Student: What is the target, and where does the binder sit?

Tutor: It is a DUF5071 domain-containing protein from Paenibacillus anaericanus, possibly just one domain of it. The binder, a nanobody, sits on a largely helical surface of leucines and isoleucines mixed with polar residues.

Student: Here is the target sequence: MKKIVGIRDLIPRDKHDFGRVEQLKNQPLENLRLILSELLKWLQDGNWPISKPIEDILIDFKHELLPYIIEILESEDVAWKYFVLNGLARKLSNDLLK

And the starting nanobody: QVQLQESGGGLVQAGGSLKLSCTASGLDFGLFLMGWFRQIARKKREFVASIIAEYGVTNYLDSVKGRFIISRDDAKNTLYLQMNSLKPEDTAVYYCAALSFDEDDDYFDFTIYWGQGTQVTVSS

Tutor: Numbering is sequential along each chain, not by an antibody scheme. All structures and outcomes here come from computation, not experiment.

Student: Consider p.Glu103His. The binder's Glu103, in CDR3, packs against the target's Arg90 and forms a salt bridge with it. Does this raise, lower or preserve binding?

Tutor: It is predicted to preserve it. His103 hydrogen-bonds to the target's Ser93, perhaps offsetting the lost bridge. The starting design remains the current lead.

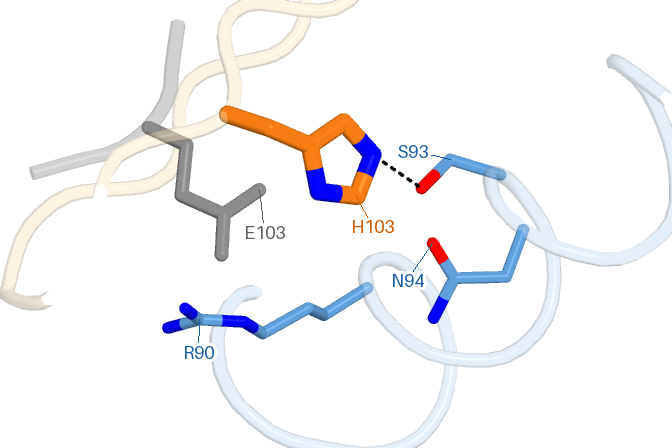
p.Glu103His near the target's Arg90, Ser93 and Asn94, with the old side chain gray, the new one orange and target residues blue. Dashes in these pictures mark polar contacts in a single prediction; the discussion ignores those that don't recur across predictions.

Student: How would binding shift with p.Ile52Leu? This CDR2 isoleucine rests on the target's Leu97.

Tutor: It would probably not shift. Leucine, equally large and hydrophobic, keeps that contact. The change is not adopted.

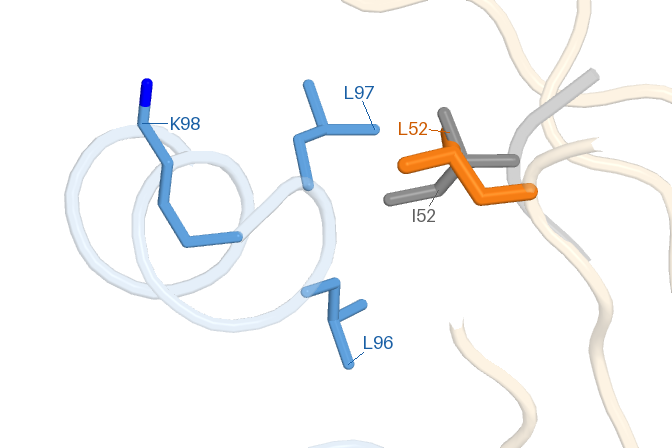
p.Ile52Leu beside the target's Leu96, Leu97 and Lys98.

Student: Is p.Leu99Gln + p.Phe101Tyr worth pursuing? These CDR3 residues meet the target's Leu66 and Ser93, respectively.

Tutor: No, predicted binding is far worse, and the candidate finds no reliable position on the target. Both changes add polar groups that may be costly to bury, but their effects cannot be separated.

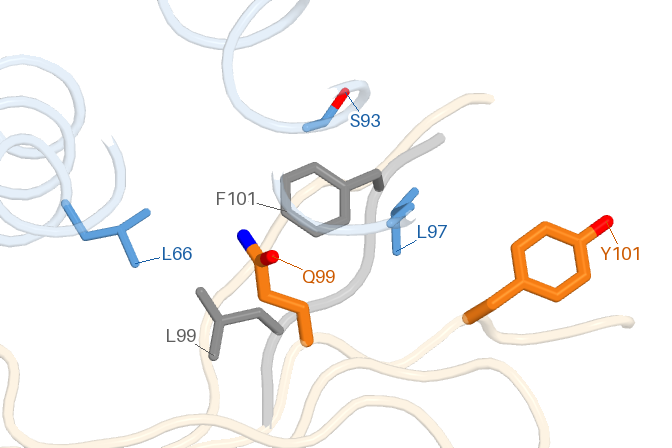
p.Leu99Gln + p.Phe101Tyr laid onto the earlier pose, with the target's Leu66, Ser93 and Leu97.

Student: Relative to the current lead, would p.Phe110Met raise or lower binding? This CDR3 ring lies against the target's Leu66, Ile69, Ile70 and Leu73.

Tutor: The prediction is that it raises it, so this candidate becomes the current lead. Met110 keeps only the Leu73 contact, so extra contacts are not the explanation. A flexible hydrophobic chain may fit this patch more comfortably than a rigid ring.

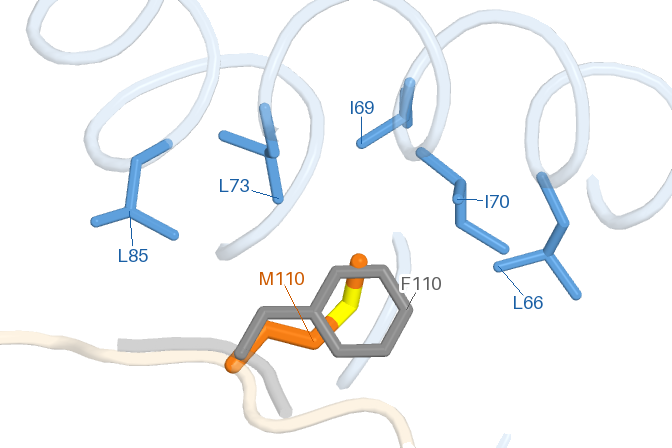
p.Phe110Met among the target's Leu66, Ile69, Ile70, Leu73 and Leu85.

Student: With Met110 in place, does p.Ile52Leu enhance binding? Ile52 still touches the target's Leu97.

Tutor: No, modelled binding is essentially unaltered, and the current lead stays. Leucine again meets Leu97, so the two isomers seem interchangeable in this pose.

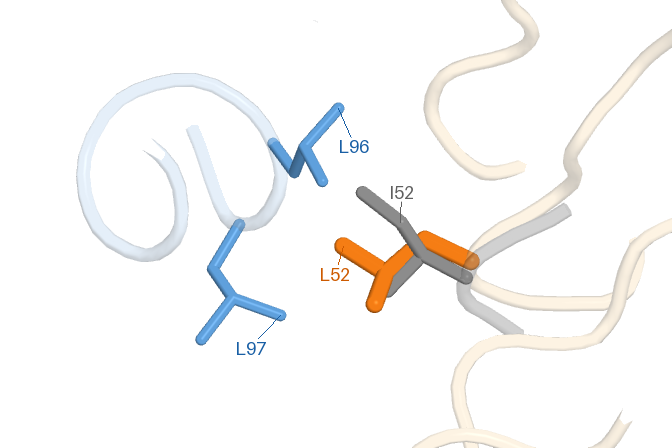
p.Ile52Leu next to the target's Leu96 and Leu97.

Student: What is the net effect of p.Ile52Asn + p.Phe101Tyr + p.Met110Val? On the target, Ile52 contacts Leu97, Phe101 contacts Ser93 and Leu97, and Met110 contacts Leu73.

Tutor: A net loss in predicted binding, with no trustworthy pose. Added polarity beside Leu97 or valine's shorter reach could be responsible. Tyr101 appears in both candidates that lack a clear pose, but never alone.

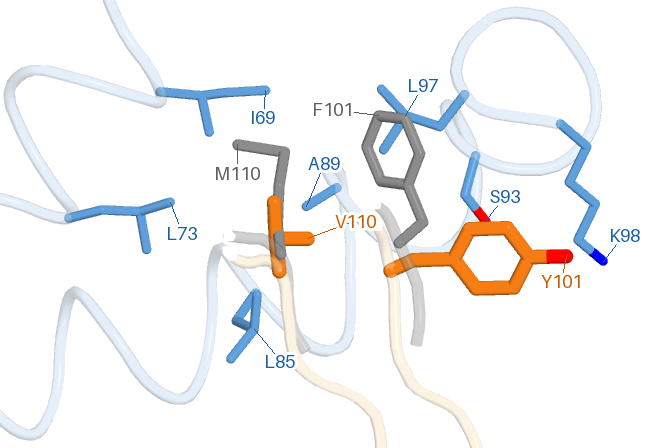
p.Phe101Tyr and p.Met110Val with the target's Ile69, Leu73, Leu85, Ala89, Ser93, Leu97 and Lys98.

Student: Consider p.Ile52Leu + p.Glu54Lys + p.Ile112Val. Ile52 sits on the target's Leu97, Glu54 in CDR2 has no stable contact, and Ile112 in CDR3 sits on the target's Ile70. Is binding raised, lowered or preserved?

Tutor: Raised, by prediction, and all three changes enter the current lead. The nanobody shifts: Leu52 and Val57 now meet the target's His63, while the binder's Leu33 moves from Leu96 to Leu66. Val112 stays on Ile70, and Lys54 grazes the target's Leu96, Leu97 and Lys98. The new seating may explain the gain, though no single change can claim it.

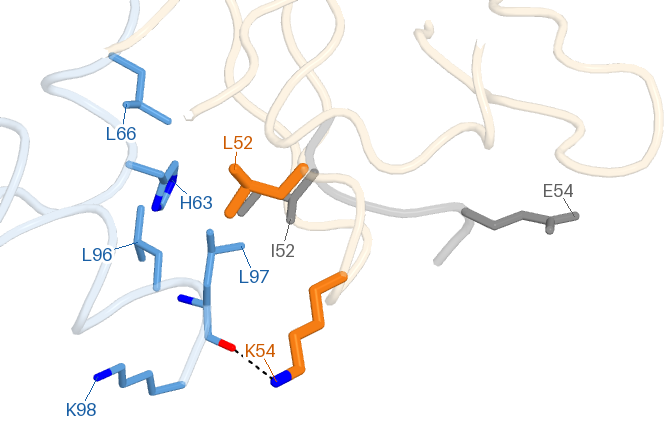
p.Ile52Leu and p.Glu54Lys, with the old binder laid onto the new pose, near the target's His63, Leu66, Leu96, Leu97 and Lys98.

Student: How would binding shift with p.Gly30Asn + p.Asp109Thr? Gly30 in CDR1 makes no lasting contact, and Asp109 in CDR3 just brushes the target's Leu85.

Tutor: It is predicted to strengthen, and both changes are kept. Neither position gains a contact, but the binder's Phe32 now reaches the target's Ser93, while Phe108 leaves Leu85. Removing a charge near a leucine might help, as might an altered CDR1 shape; the contacts do not decide it.

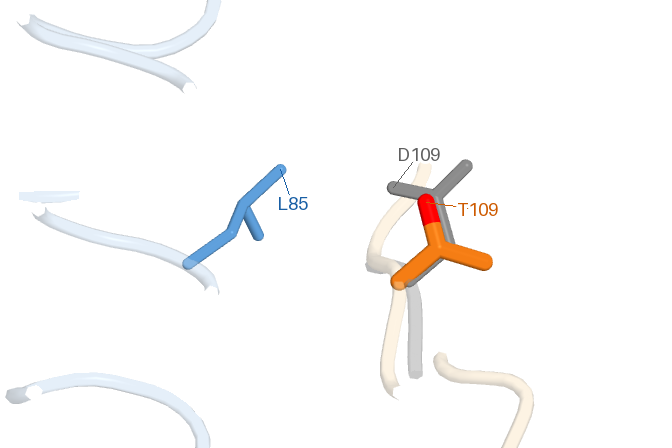
p.Asp109Thr beside the target's Leu85.

Student: Is p.Phe32Gln + p.Tyr107Asp worth pursuing? Phe32 in CDR1 covers the target's Leu66, Ser93, Leu96 and Leu97, while Tyr107 in CDR3 skims its Arg90.

Tutor: No, it is expected to bind worse. Gln32 retains only Leu97, and Asp107 forms no steady contact with Arg90 despite its opposite charge. Losing the ring over those leucines is a plausible cause, though not an isolated one.

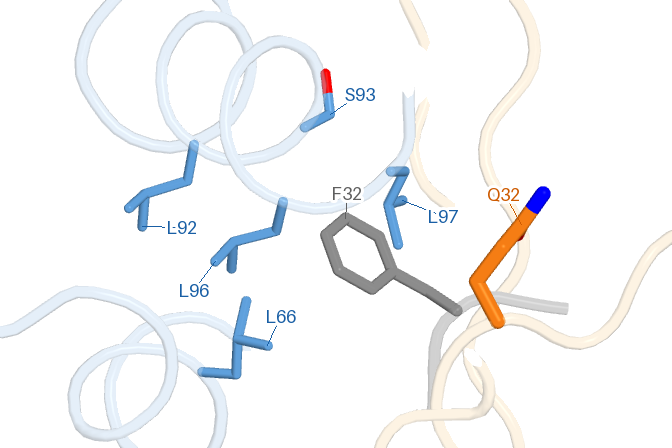
p.Phe32Gln with the target's Leu66, Leu92, Ser93, Leu96 and Leu97.

Student: Would p.Phe32Leu + p.Leu52Phe raise or lower binding against the current lead? Phe32 has those same partners, and Leu52 now only grazes the target's Leu66.

Tutor: Lower it, the predictions say. The pose moves, Leu32 loses steady contact, and Phe52 lands on the target's Leu97. The binder's Leu33 returns to Leu96 and Val57 leaves His63, suggesting a slide back toward the earlier seating.

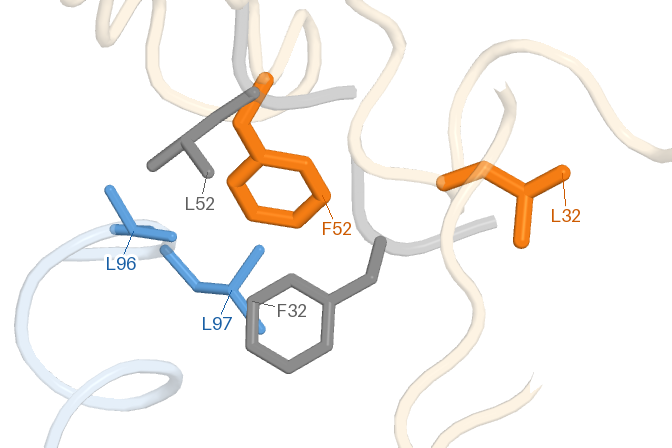
p.Phe32Leu + p.Leu52Phe, with the old binder laid onto the new pose, near the target's Leu96 and Leu97.

Student: Does p.Leu52Tyr + p.Phe101Leu enhance binding? Leu52 has that light touch on the target's Leu66, and Phe101 leans on its Leu97.

Tutor: No, it reduces predicted binding. Both new residues contact Leu97, but the nanobody shifts and its Phe32 loses Leu66, Ser93 and Leu96. A ring at position 52 may compete with Phe32 for this patch, although Leu101 could contribute.

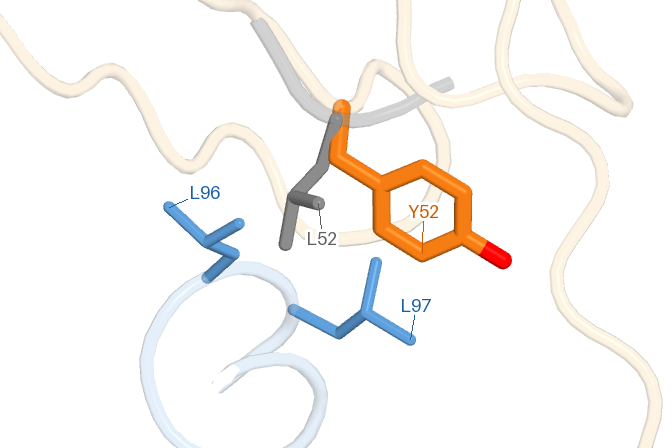
p.Leu52Tyr, with the old binder laid onto the new pose, near the target's Leu96 and Leu97.

Student: What is the net effect of p.Asp106Leu? This CDR3 aspartate is only marginally in touch with the target's Arg90.

Tutor: A computed net loss. Leu106 finds no steady partner, and the binder's framework Trp114 loses its hydrogen bond to the target's Glu74. Aspartate may support the loop's shape or offer loose attraction to Arg90, whereas leucine is probably left exposed.

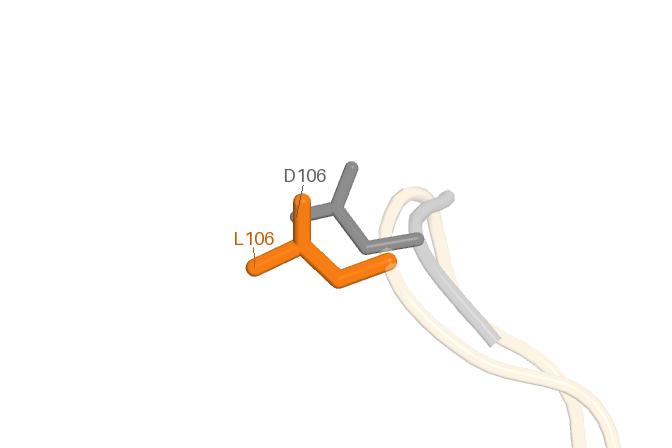
p.Asp106Leu, with no target residue close enough to draw.

Student: Consider p.Leu52Phe + p.Tyr55Trp. Leu52 brushes the target's Leu66, and Tyr55, also in CDR2, rests on its Leu96. Does binding rise, fall or hold?

Tutor: It is predicted to fall. Trp55 contacts the target's Leu97 and Lys98 and hydrogen-bonds to the Leu97 backbone. Yet Phe52 also settles on Leu97, the pose shifts, and Phe32 again loses Leu66, Ser93 and Leu96. Every candidate with a ring at 52 shifts and fares worse, which suggests crowding, though each carries another change.

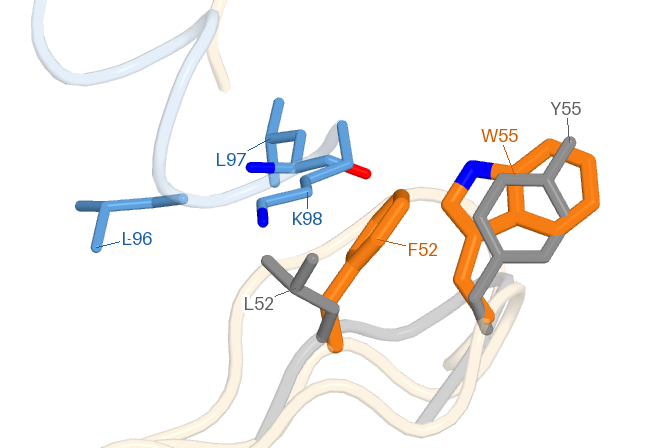
p.Leu52Phe + p.Tyr55Trp, with the old binder laid onto the new pose, near the target's Leu96, Leu97 and Lys98.

Student: How would binding shift with p.Ala53Leu? This CDR2 alanine has no stable target contact.

Tutor: It would strengthen in the model, making this the current lead. Leu53 has no stable contact either. The binder's Phe108 regains the target's Leu85, while Phe32 gives up Ser93 and Leu96 but keeps Leu66 and Leu97. The effect seems indirect, perhaps through packing within the nanobody.

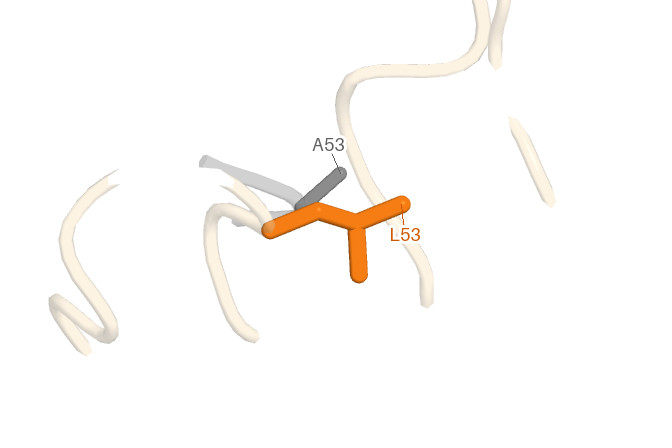
p.Ala53Leu, with no target residue within drawing range.

Student: Is p.Asp105Glu worth pursuing? Asp105 in CDR3 only just reaches the target's Arg90.

Tutor: Not for binding, which is predicted to stay about the same, so Asp105 remains. Glutamate keeps the charge and the glancing contact, and its extra length apparently adds nothing.

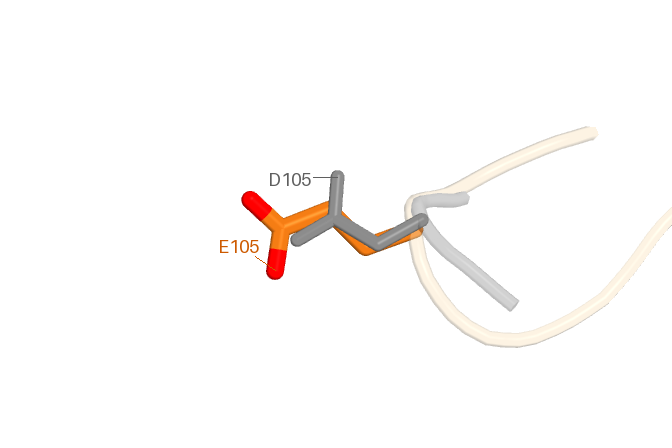
p.Asp105Glu, with no target residue near enough to show.

Student: Relative to the current lead, would p.Phe32Val + p.Val57Ala + p.Tyr107Gly raise or lower binding? On the target, Phe32 meets Leu66 and Leu97, Val57 in CDR2 meets His63, and Tyr107 skims Arg90.

Tutor: Lower it, by prediction. Val32 keeps only Leu97, Ala57 scarcely reaches His63, and Gly107 has no steady contact. The binder's Asn59 also leaves His63. All three side chains shrink, probably loosening the fit, even though Leu99 and Phe101 pick up the target's Leu66.

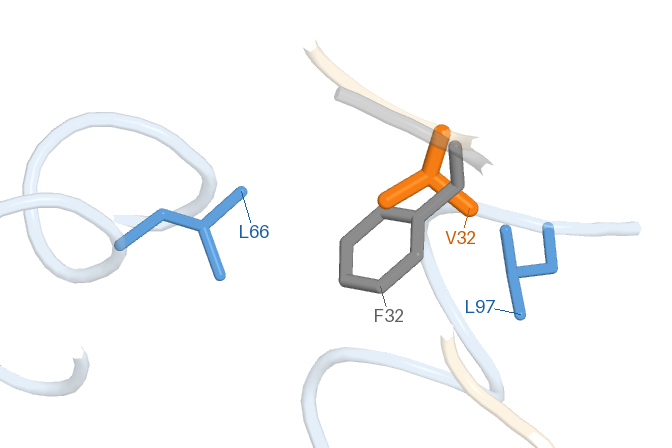
p.Phe32Val beside the target's Leu66 and Leu97.

Student: Which design is best overall?

Tutor: The one carrying p.Gly30Asn + p.Ile52Leu + p.Ala53Leu + p.Glu54Lys + p.Asp109Thr + p.Phe110Met + p.Ile112Val. It has a confidently modelled interface and far better predicted binding than the start.

Its sequence is: QVQLQESGGGLVQAGGSLKLSCTASGLDFNLFLMGWFRQIARKKREFVASILLKYGVTNYLDSVKGRFIISRDDAKNTLYLQMNSLKPEDTAVYYCAALSFDEDDDYFTMTVYWGQGTQVTVSS

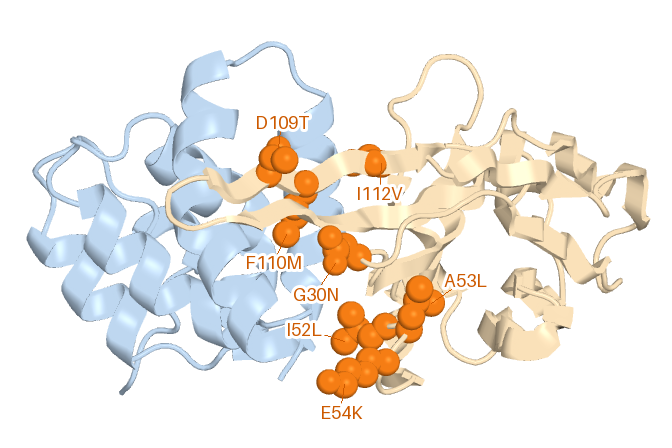
The final complex, with the target pale blue, the binder pale orange and side chains that differ from the start as orange spheres.

Student: So what does this target want from a binder?

Tutor: The predictions favor broad hydrophobic coverage. The binder's Phe32, Leu33 and Phe101 cover the target's Leu66 and Leu97. Phe108 and a flexible Met110 share its Leu85 and Ala89, with Met110 also on Leu73. Aliphatic Leu99 and Val112 join framework Phe37 and Trp114 around its Ile70, while Leu52, Val57 and Asn59 meet its His63. Leucine at 53 appears to help from outside the interface.

Polar contacts complete the fit: the binder's Trp114 bonds to Glu74, Tyr55 to the Lys98 backbone, and Glu103 to Arg90, although histidine does about as well at 103 in the starting design.

The predictions disfavor leucine at 106. Less certainly, since these changes come in combinations, they argue against rings at 52, replacing Phe32, shrinking Val57 or Met110, and adding polarity at 52, 99 or 101.